# Fitting a minibinder to an anti-sigma factor antagonist

The surface this binder covers is a patch of helices and loops on an anti-sigma factor antagonist from Planctomycetota. Leucine, isoleucine and valine side chains lie there among polar and charged neighbours, and the 81-residue minibinder lays its strands across them.

Target sequence: MSSGGLRRIDIDEFGDITIAKFIDNKILDETNIQIIGNQLFALVEQDGRKKIILDFSSVEYLSSAALGKLITMEKKVKAAQGNLRLCSIRPEIYEVFAITKLNQVFTICDDSDEALQSF

Starting binder: QINYEVVEVPADTTPEEIERIGKNILEEAQREGDDLELVIPLPKDDKSPTFVTFVLEDGRISRRSARFTNGVPTFSIVELN

None of these binders has been made or assayed, so all structures and binding effects are predictions. Each design makes one or more replacements in the template, the best binder so far. Residues belong to the binder unless marked as the target's.

## Design 1: F51L

F51, on strand 3, rests against target L67, I71, T100 and L102. Does leucine here leave predicted binding unchanged?

Result: Yes, predicted binding is about the same, and the template keeps F51. Of those partners, leucine retains only target L67, and T50 loses its hydrogen bond to the backbone of target S64. The contacts do not explain why these losses cost so little.

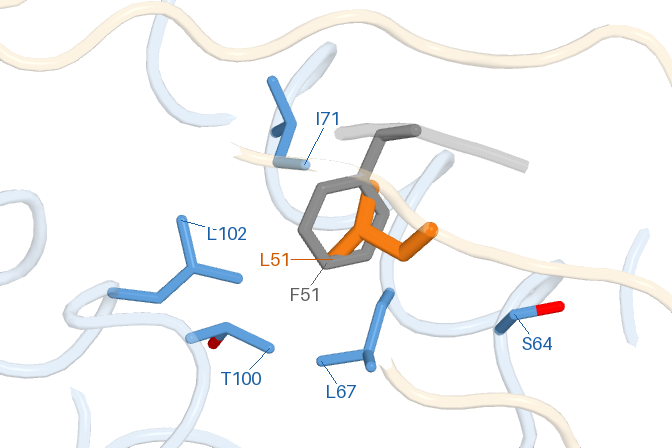
F51L beside target L67, I71, T100 and L102, with the old side chain gray, the new one orange and target residues blue. Only one of the repeated predictions is pictured each time, with dashes for its possible hydrogen bonds; the text counts only contacts that most of the models share.

## Design 2: V39L

V39, on strand 2, touches target I71. With the longer leucine, is modelled binding tightened or loosened?

Result: Loosened, by the look of the prediction, so V39 stays. Leucine reaches target L67 as well as I71, but the binder shifts. Y4 gains contacts, while T50 leaves target S64 and F51 leaves target I71. The extra bulk probably disturbs the surrounding fit.

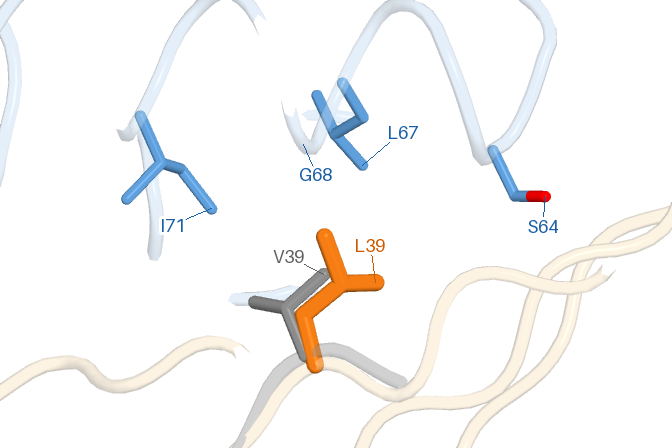
V39L near target L67 and I71, with the old binder laid onto the new pose.

## Design 3: V39T and A66G

V39 meets target I71, while A66, on strand 4, only grazes target S64, V96 and T100. Do threonine at 39 and glycine at 66 improve predicted binding?

Result: No, predicted binding is far worse, and neither is kept. No reliable pose emerges, so new contacts cannot be read. Threonine brings a hydroxyl to a nonpolar contact and glycine tends to destabilize strands; either or both could be responsible.

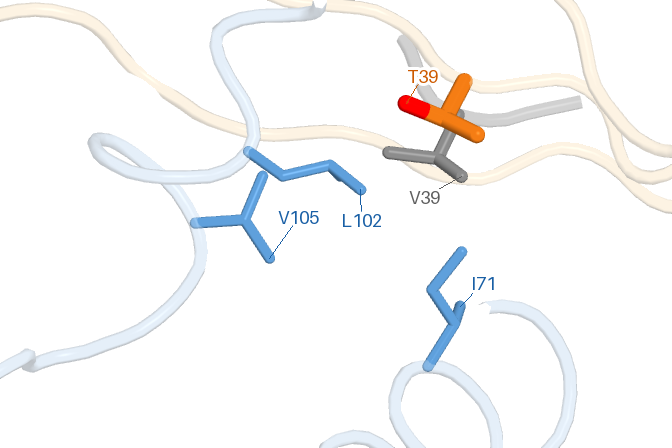
V39T near target I71, L102 and V105, with the variant laid onto the earlier design's pose.

## Design 4: Y4P

Y4, on strand 1, lies against target E74 and V105 and hydrogen-bonds to that glutamate. What impact does proline have on computed binding strength?

Result: Computed binding strength decreases, and Y4 remains. Proline keeps target V105 but loses target E74, although V6 gains a contact with target I71 and F75 with target T100. Losing the tyrosine's reach probably matters, and proline, which lacks a backbone NH, may also distort the strand.

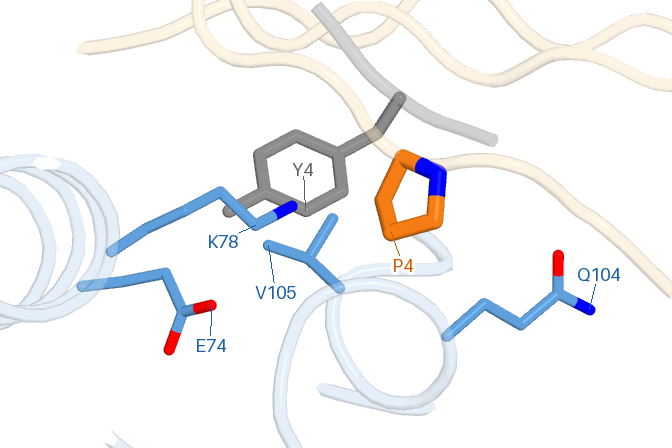
Y4P with target E74, K78, Q104 and V105.

## Design 5: E37L

E37, on strand 2, contacts target K101 and V105. Does trading its charge for leucine leave predicted binding unchanged?

Result: Yes, the prediction is essentially unchanged, and the template stands. Leucine touches the same partners, while T50 loses its hydrogen bond to target S64. This suggests that the contact at 37 does not depend on a negative charge.

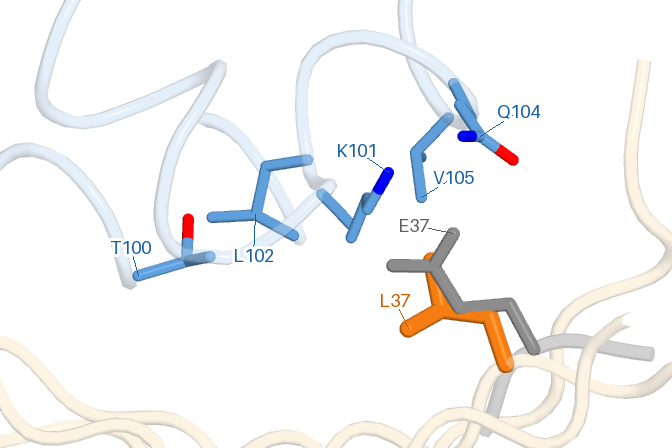
E37L beside target K101, V105 and their neighbours.

## Design 6: V52T

V52, on strand 3, has no lasting contact with the target. With threonine, similar in shape but polar, is modelled binding tightened or loosened?

Result: Tightened, according to the model, and V52T enters the template. Threonine makes no lasting contact either. Elsewhere, F51 trades target I71 for target S64, R64 settles against target I99, and T50 lets go of target S64. An indirect adjustment of the sheet is plausible, but the contacts give no clear explanation.

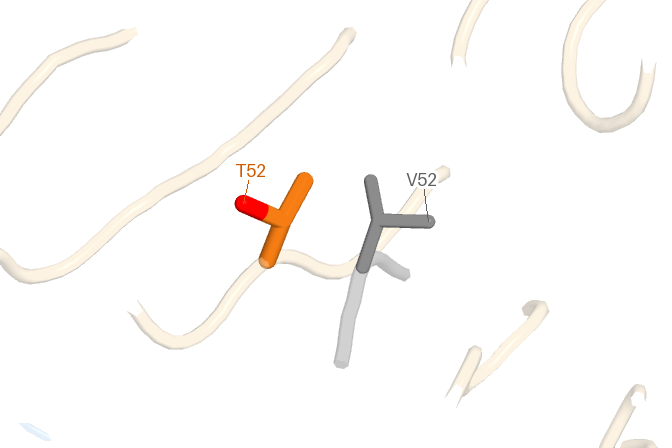
V52T, with no target residue close enough to be drawn.

## Design 7: F51Y

F51 now sits against target S64, L67 and L102. Is tyrosine, which adds a hydroxyl to the ring, expected to bind better?

Result: No, it is expected to bind far worse, so F51 stays. Tyrosine keeps target S64 and L67 but loses target L102, and F68 comes off target L67. Y4 gains contacts with target E74 and K75. The hydroxyl is probably costly to bury among leucine side chains, which cannot hydrogen-bond to it.

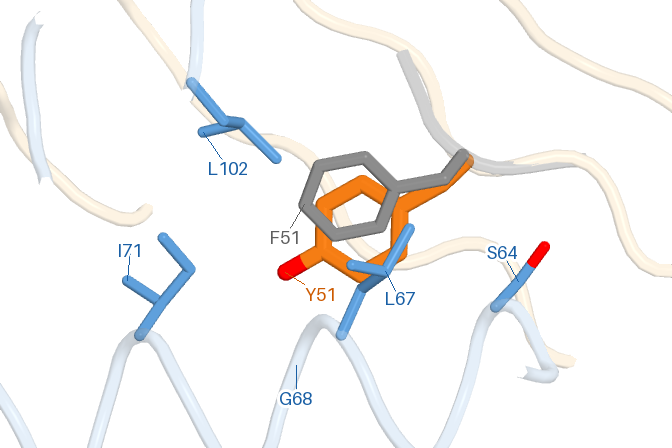
F51Y among target S64, L67, I71 and L102.

## Design 8: S48N

S48, in a loop, forms a hydrogen bond through its backbone with target S64. How does asparagine affect predicted binding strength?

Result: Predicted binding strength falls, and the template keeps S48. Asparagine has no persistent contact with the target. Because the lost bond comes from the backbone, the new side chain may act by changing the loop's preferred shape.

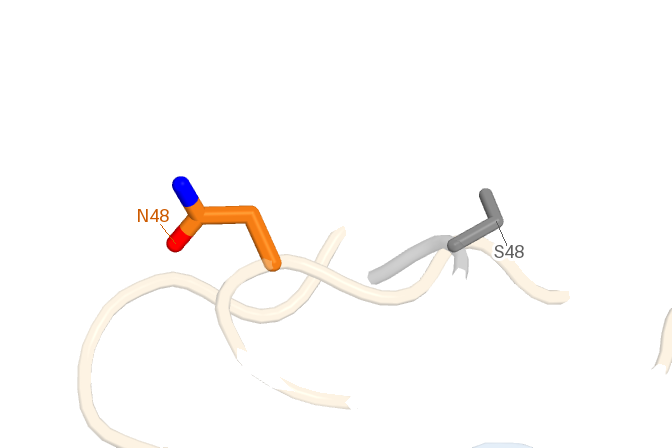
S48N, with the old binder laid onto the new pose and no target residue near enough to draw.

## Design 9: E37L and A66V

In this template E37 touches target K101, and A66 just brushes target V96 and T100. Do leucine at 37 and valine at 66 leave computed binding unchanged?

Result: No, computed binding goes up, and both replacements join the template. L37 meets target K101 and V105, while V66 nestles against target V96. Valine suits strands and may fill a small nonpolar gap. E37L alone makes little difference in design 5, but that template lacks V52T, so the gain here belongs to the pair.

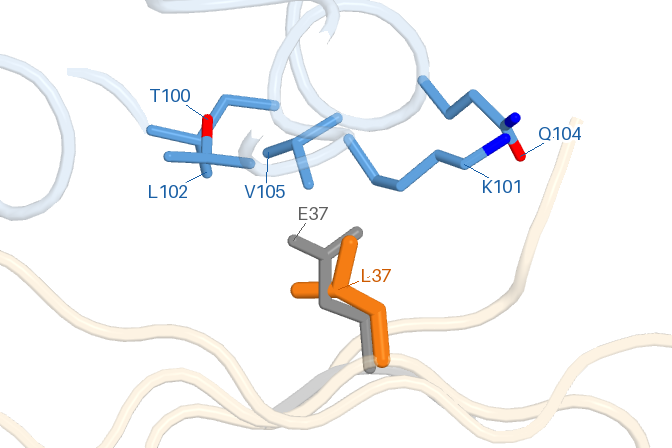
E37L, one of the paired replacements, near target K101 and V105.

## Design 10: F51L

F51 contacts target S64, L67 and L102 in a template that now carries E37L, V52T and A66V. With leucine in this setting, is modelled binding tightened or loosened?

Result: Loosened, going by the model, and F51 is retained. Leucine touches target L67 and T100 but misses target S64 and L102. L37 also loses target V105, and R64 its packing against target I99. The contrast with design 1 suggests that the ring's value depends on how the surrounding residues sit.

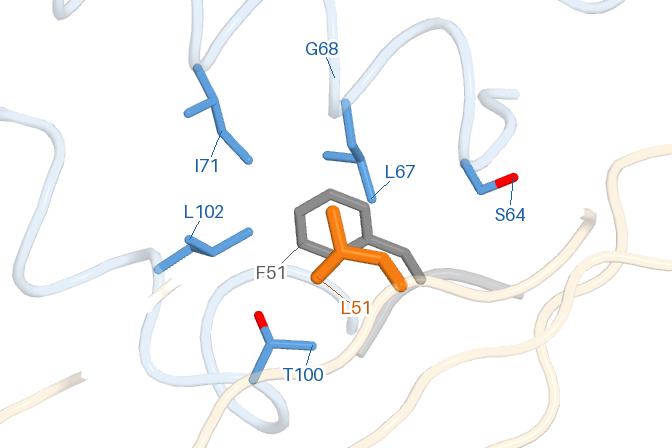
F51L with target S64, L67, T100 and L102.

## Design 11: F75Y

F75, on strand 5, lies across target E95, V96 and I99. Does tyrosine improve predicted binding?

Result: No, predicted binding stays about the same, and F75 remains. Tyrosine keeps the same partners. Next to a charged target residue, the hydroxyl may stay exposed to water, which would explain why it is tolerated here and not at 51.

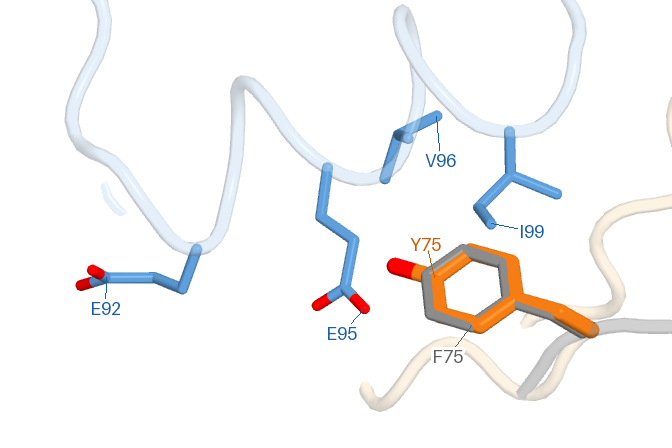
F75Y beside target E92, E95, V96 and I99.

## Design 12: V66M

V66 rests on target V96. What does the longer methionine do to computed binding strength?

Result: Computed binding strength drops sharply, so V66 stays. Methionine reaches target L67 as well as V96, but F68 loses both of these and P73 loses target V96. The long side chain apparently gains its contact by crowding out its neighbours.

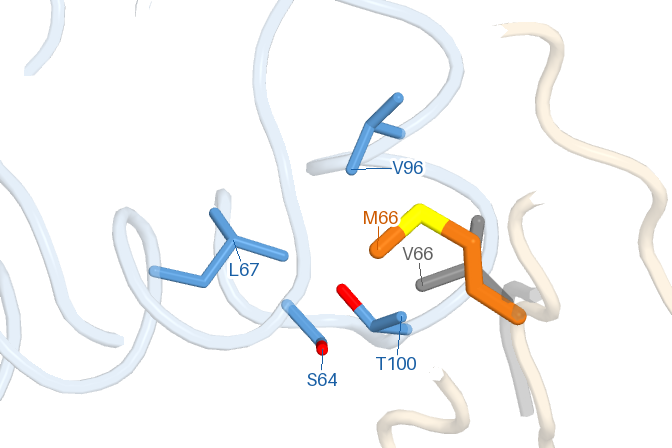
V66M among target S64, L67, V96 and T100.

## Design 13: V39F

V39 now makes only glancing contact with target I71. Does a bulky phenylalanine leave predicted binding unchanged?

Result: No, predicted binding goes down, and V39 is kept. The ring meets target G68 and I71, and Q1 and L37 gain contacts. However, S48 loses its bond to target S64, and F68 leaves target S64 and L67. As with leucine, added bulk at 39 seems to unseat other parts of the interface.

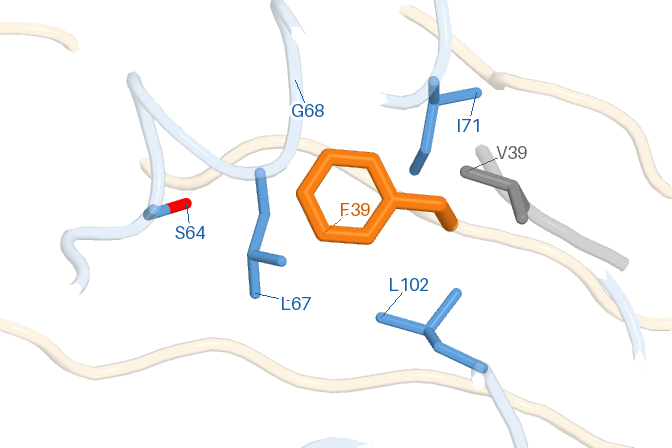
V39F near target S64, L67, G68 and I71.

## Design 14: G71F

G71, in a loop, skims target Y61 and L62. With phenylalanine, is modelled binding tightened or loosened?

Result: Seemingly neither in the model, so the template keeps G71. The ring lies against target L28 and Y61. This new contact may be too peripheral to help, or may be offset by losing glycine's flexibility in the loop.

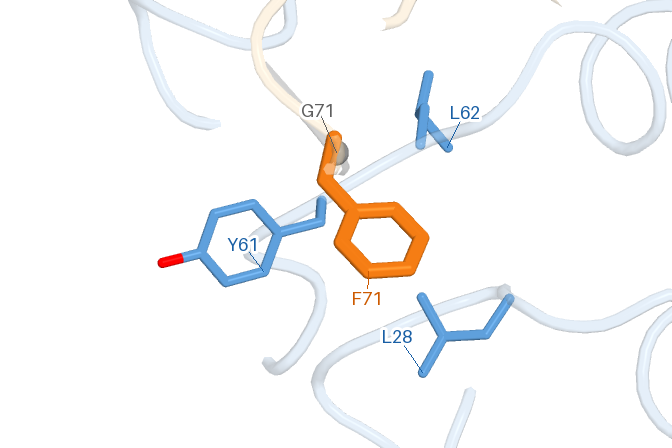
G71F with target L28, Y61 and L62.

## Design 15: L38M

L38, on strand 2, has no consistent contact with the target. Is the flexible, unbranched methionine expected to bind better?

Result: Yes, expected binding goes up, and L38M joins the template. M38 takes over target K101 and V105 from L37. I40 meets target I71, I2 meets target V105, and the backbone of T50 hydrogen-bonds to target S64. Adjacent strand residues normally point opposite ways, so the handover suggests that strand 2 rearranges, with benefits beyond the methionine itself.

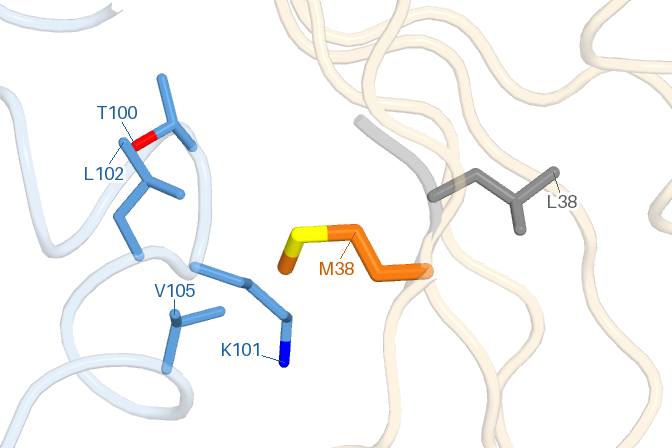
L38M beside target T100, K101, L102 and V105.

## Design 16: V55W

V55, on strand 3, touches target K101. What impact does the much larger tryptophan have on predicted binding strength?

Result: Predicted binding strength is largely unaffected, and V55 stays. Tryptophan keeps target K101 and adds target Q104. These polar, flexible side chains probably make room for the ring while offering it little burial.

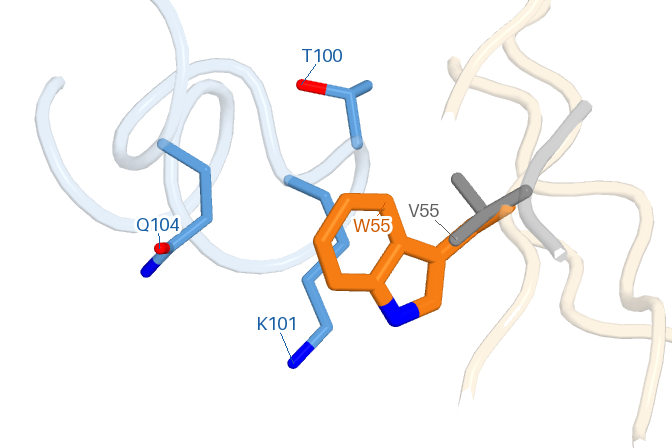
V55W near target T100, K101 and Q104.

## The resulting binder

The best binder overall is design 15, which carries E37L, L38M, V52T and A66V. It is predicted to bind far better than the starting binder, and its interface is modelled with confidence.

Final sequence: QINYEVVEVPADTTPEEIERIGKNILEEAQREGDDLLMVIPLPKDDKSPTFTTFVLEDGRISRRSVRFTNGVPTFSIVELN

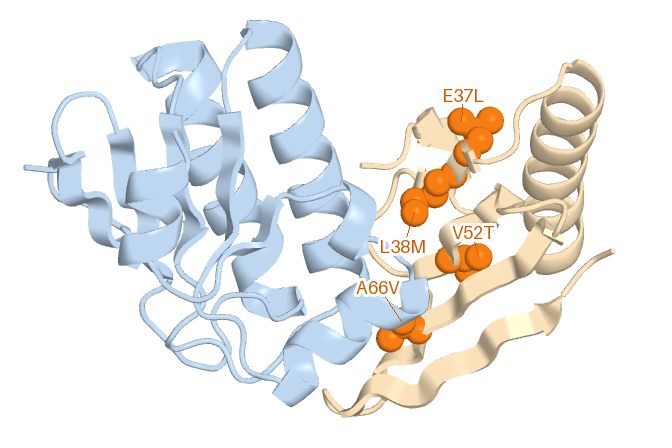
The whole final complex, with the target pale blue, the binder pale orange and side chains that differ from the start as orange spheres.

## What this target wants from a binder

The predictions favor a closely fitted nonpolar face over target L67, V96, I99 and L102, supplied by F51, V66, F68, P73, F75 and I77. Position 51 does best with phenylalanine in the later templates, and 66 with a compact valine, introduced alongside L37. Position 75 accepts phenylalanine or tyrosine. Methionine is favored at 38, against target K101 and V105, and threonine at 52, apparently indirectly.

Polar contacts surround this face in the model. The backbones of S48 and T50 hydrogen-bond to target S64, while T53 and R64 bond to the target backbone at T100 and I99, respectively. D46 forms a salt bridge with target K69, and E57 with target K101.

The predictions disfavor a ring hydroxyl at 51, a long side chain at 66, extra bulk at 39, proline at 4, asparagine at 48, and V39T combined with A66G. Large rings at 55 and 71 add contacts without a clear predicted gain. Overall, they favor side chains that fit the available space while leaving F51 and F68 seated on the target.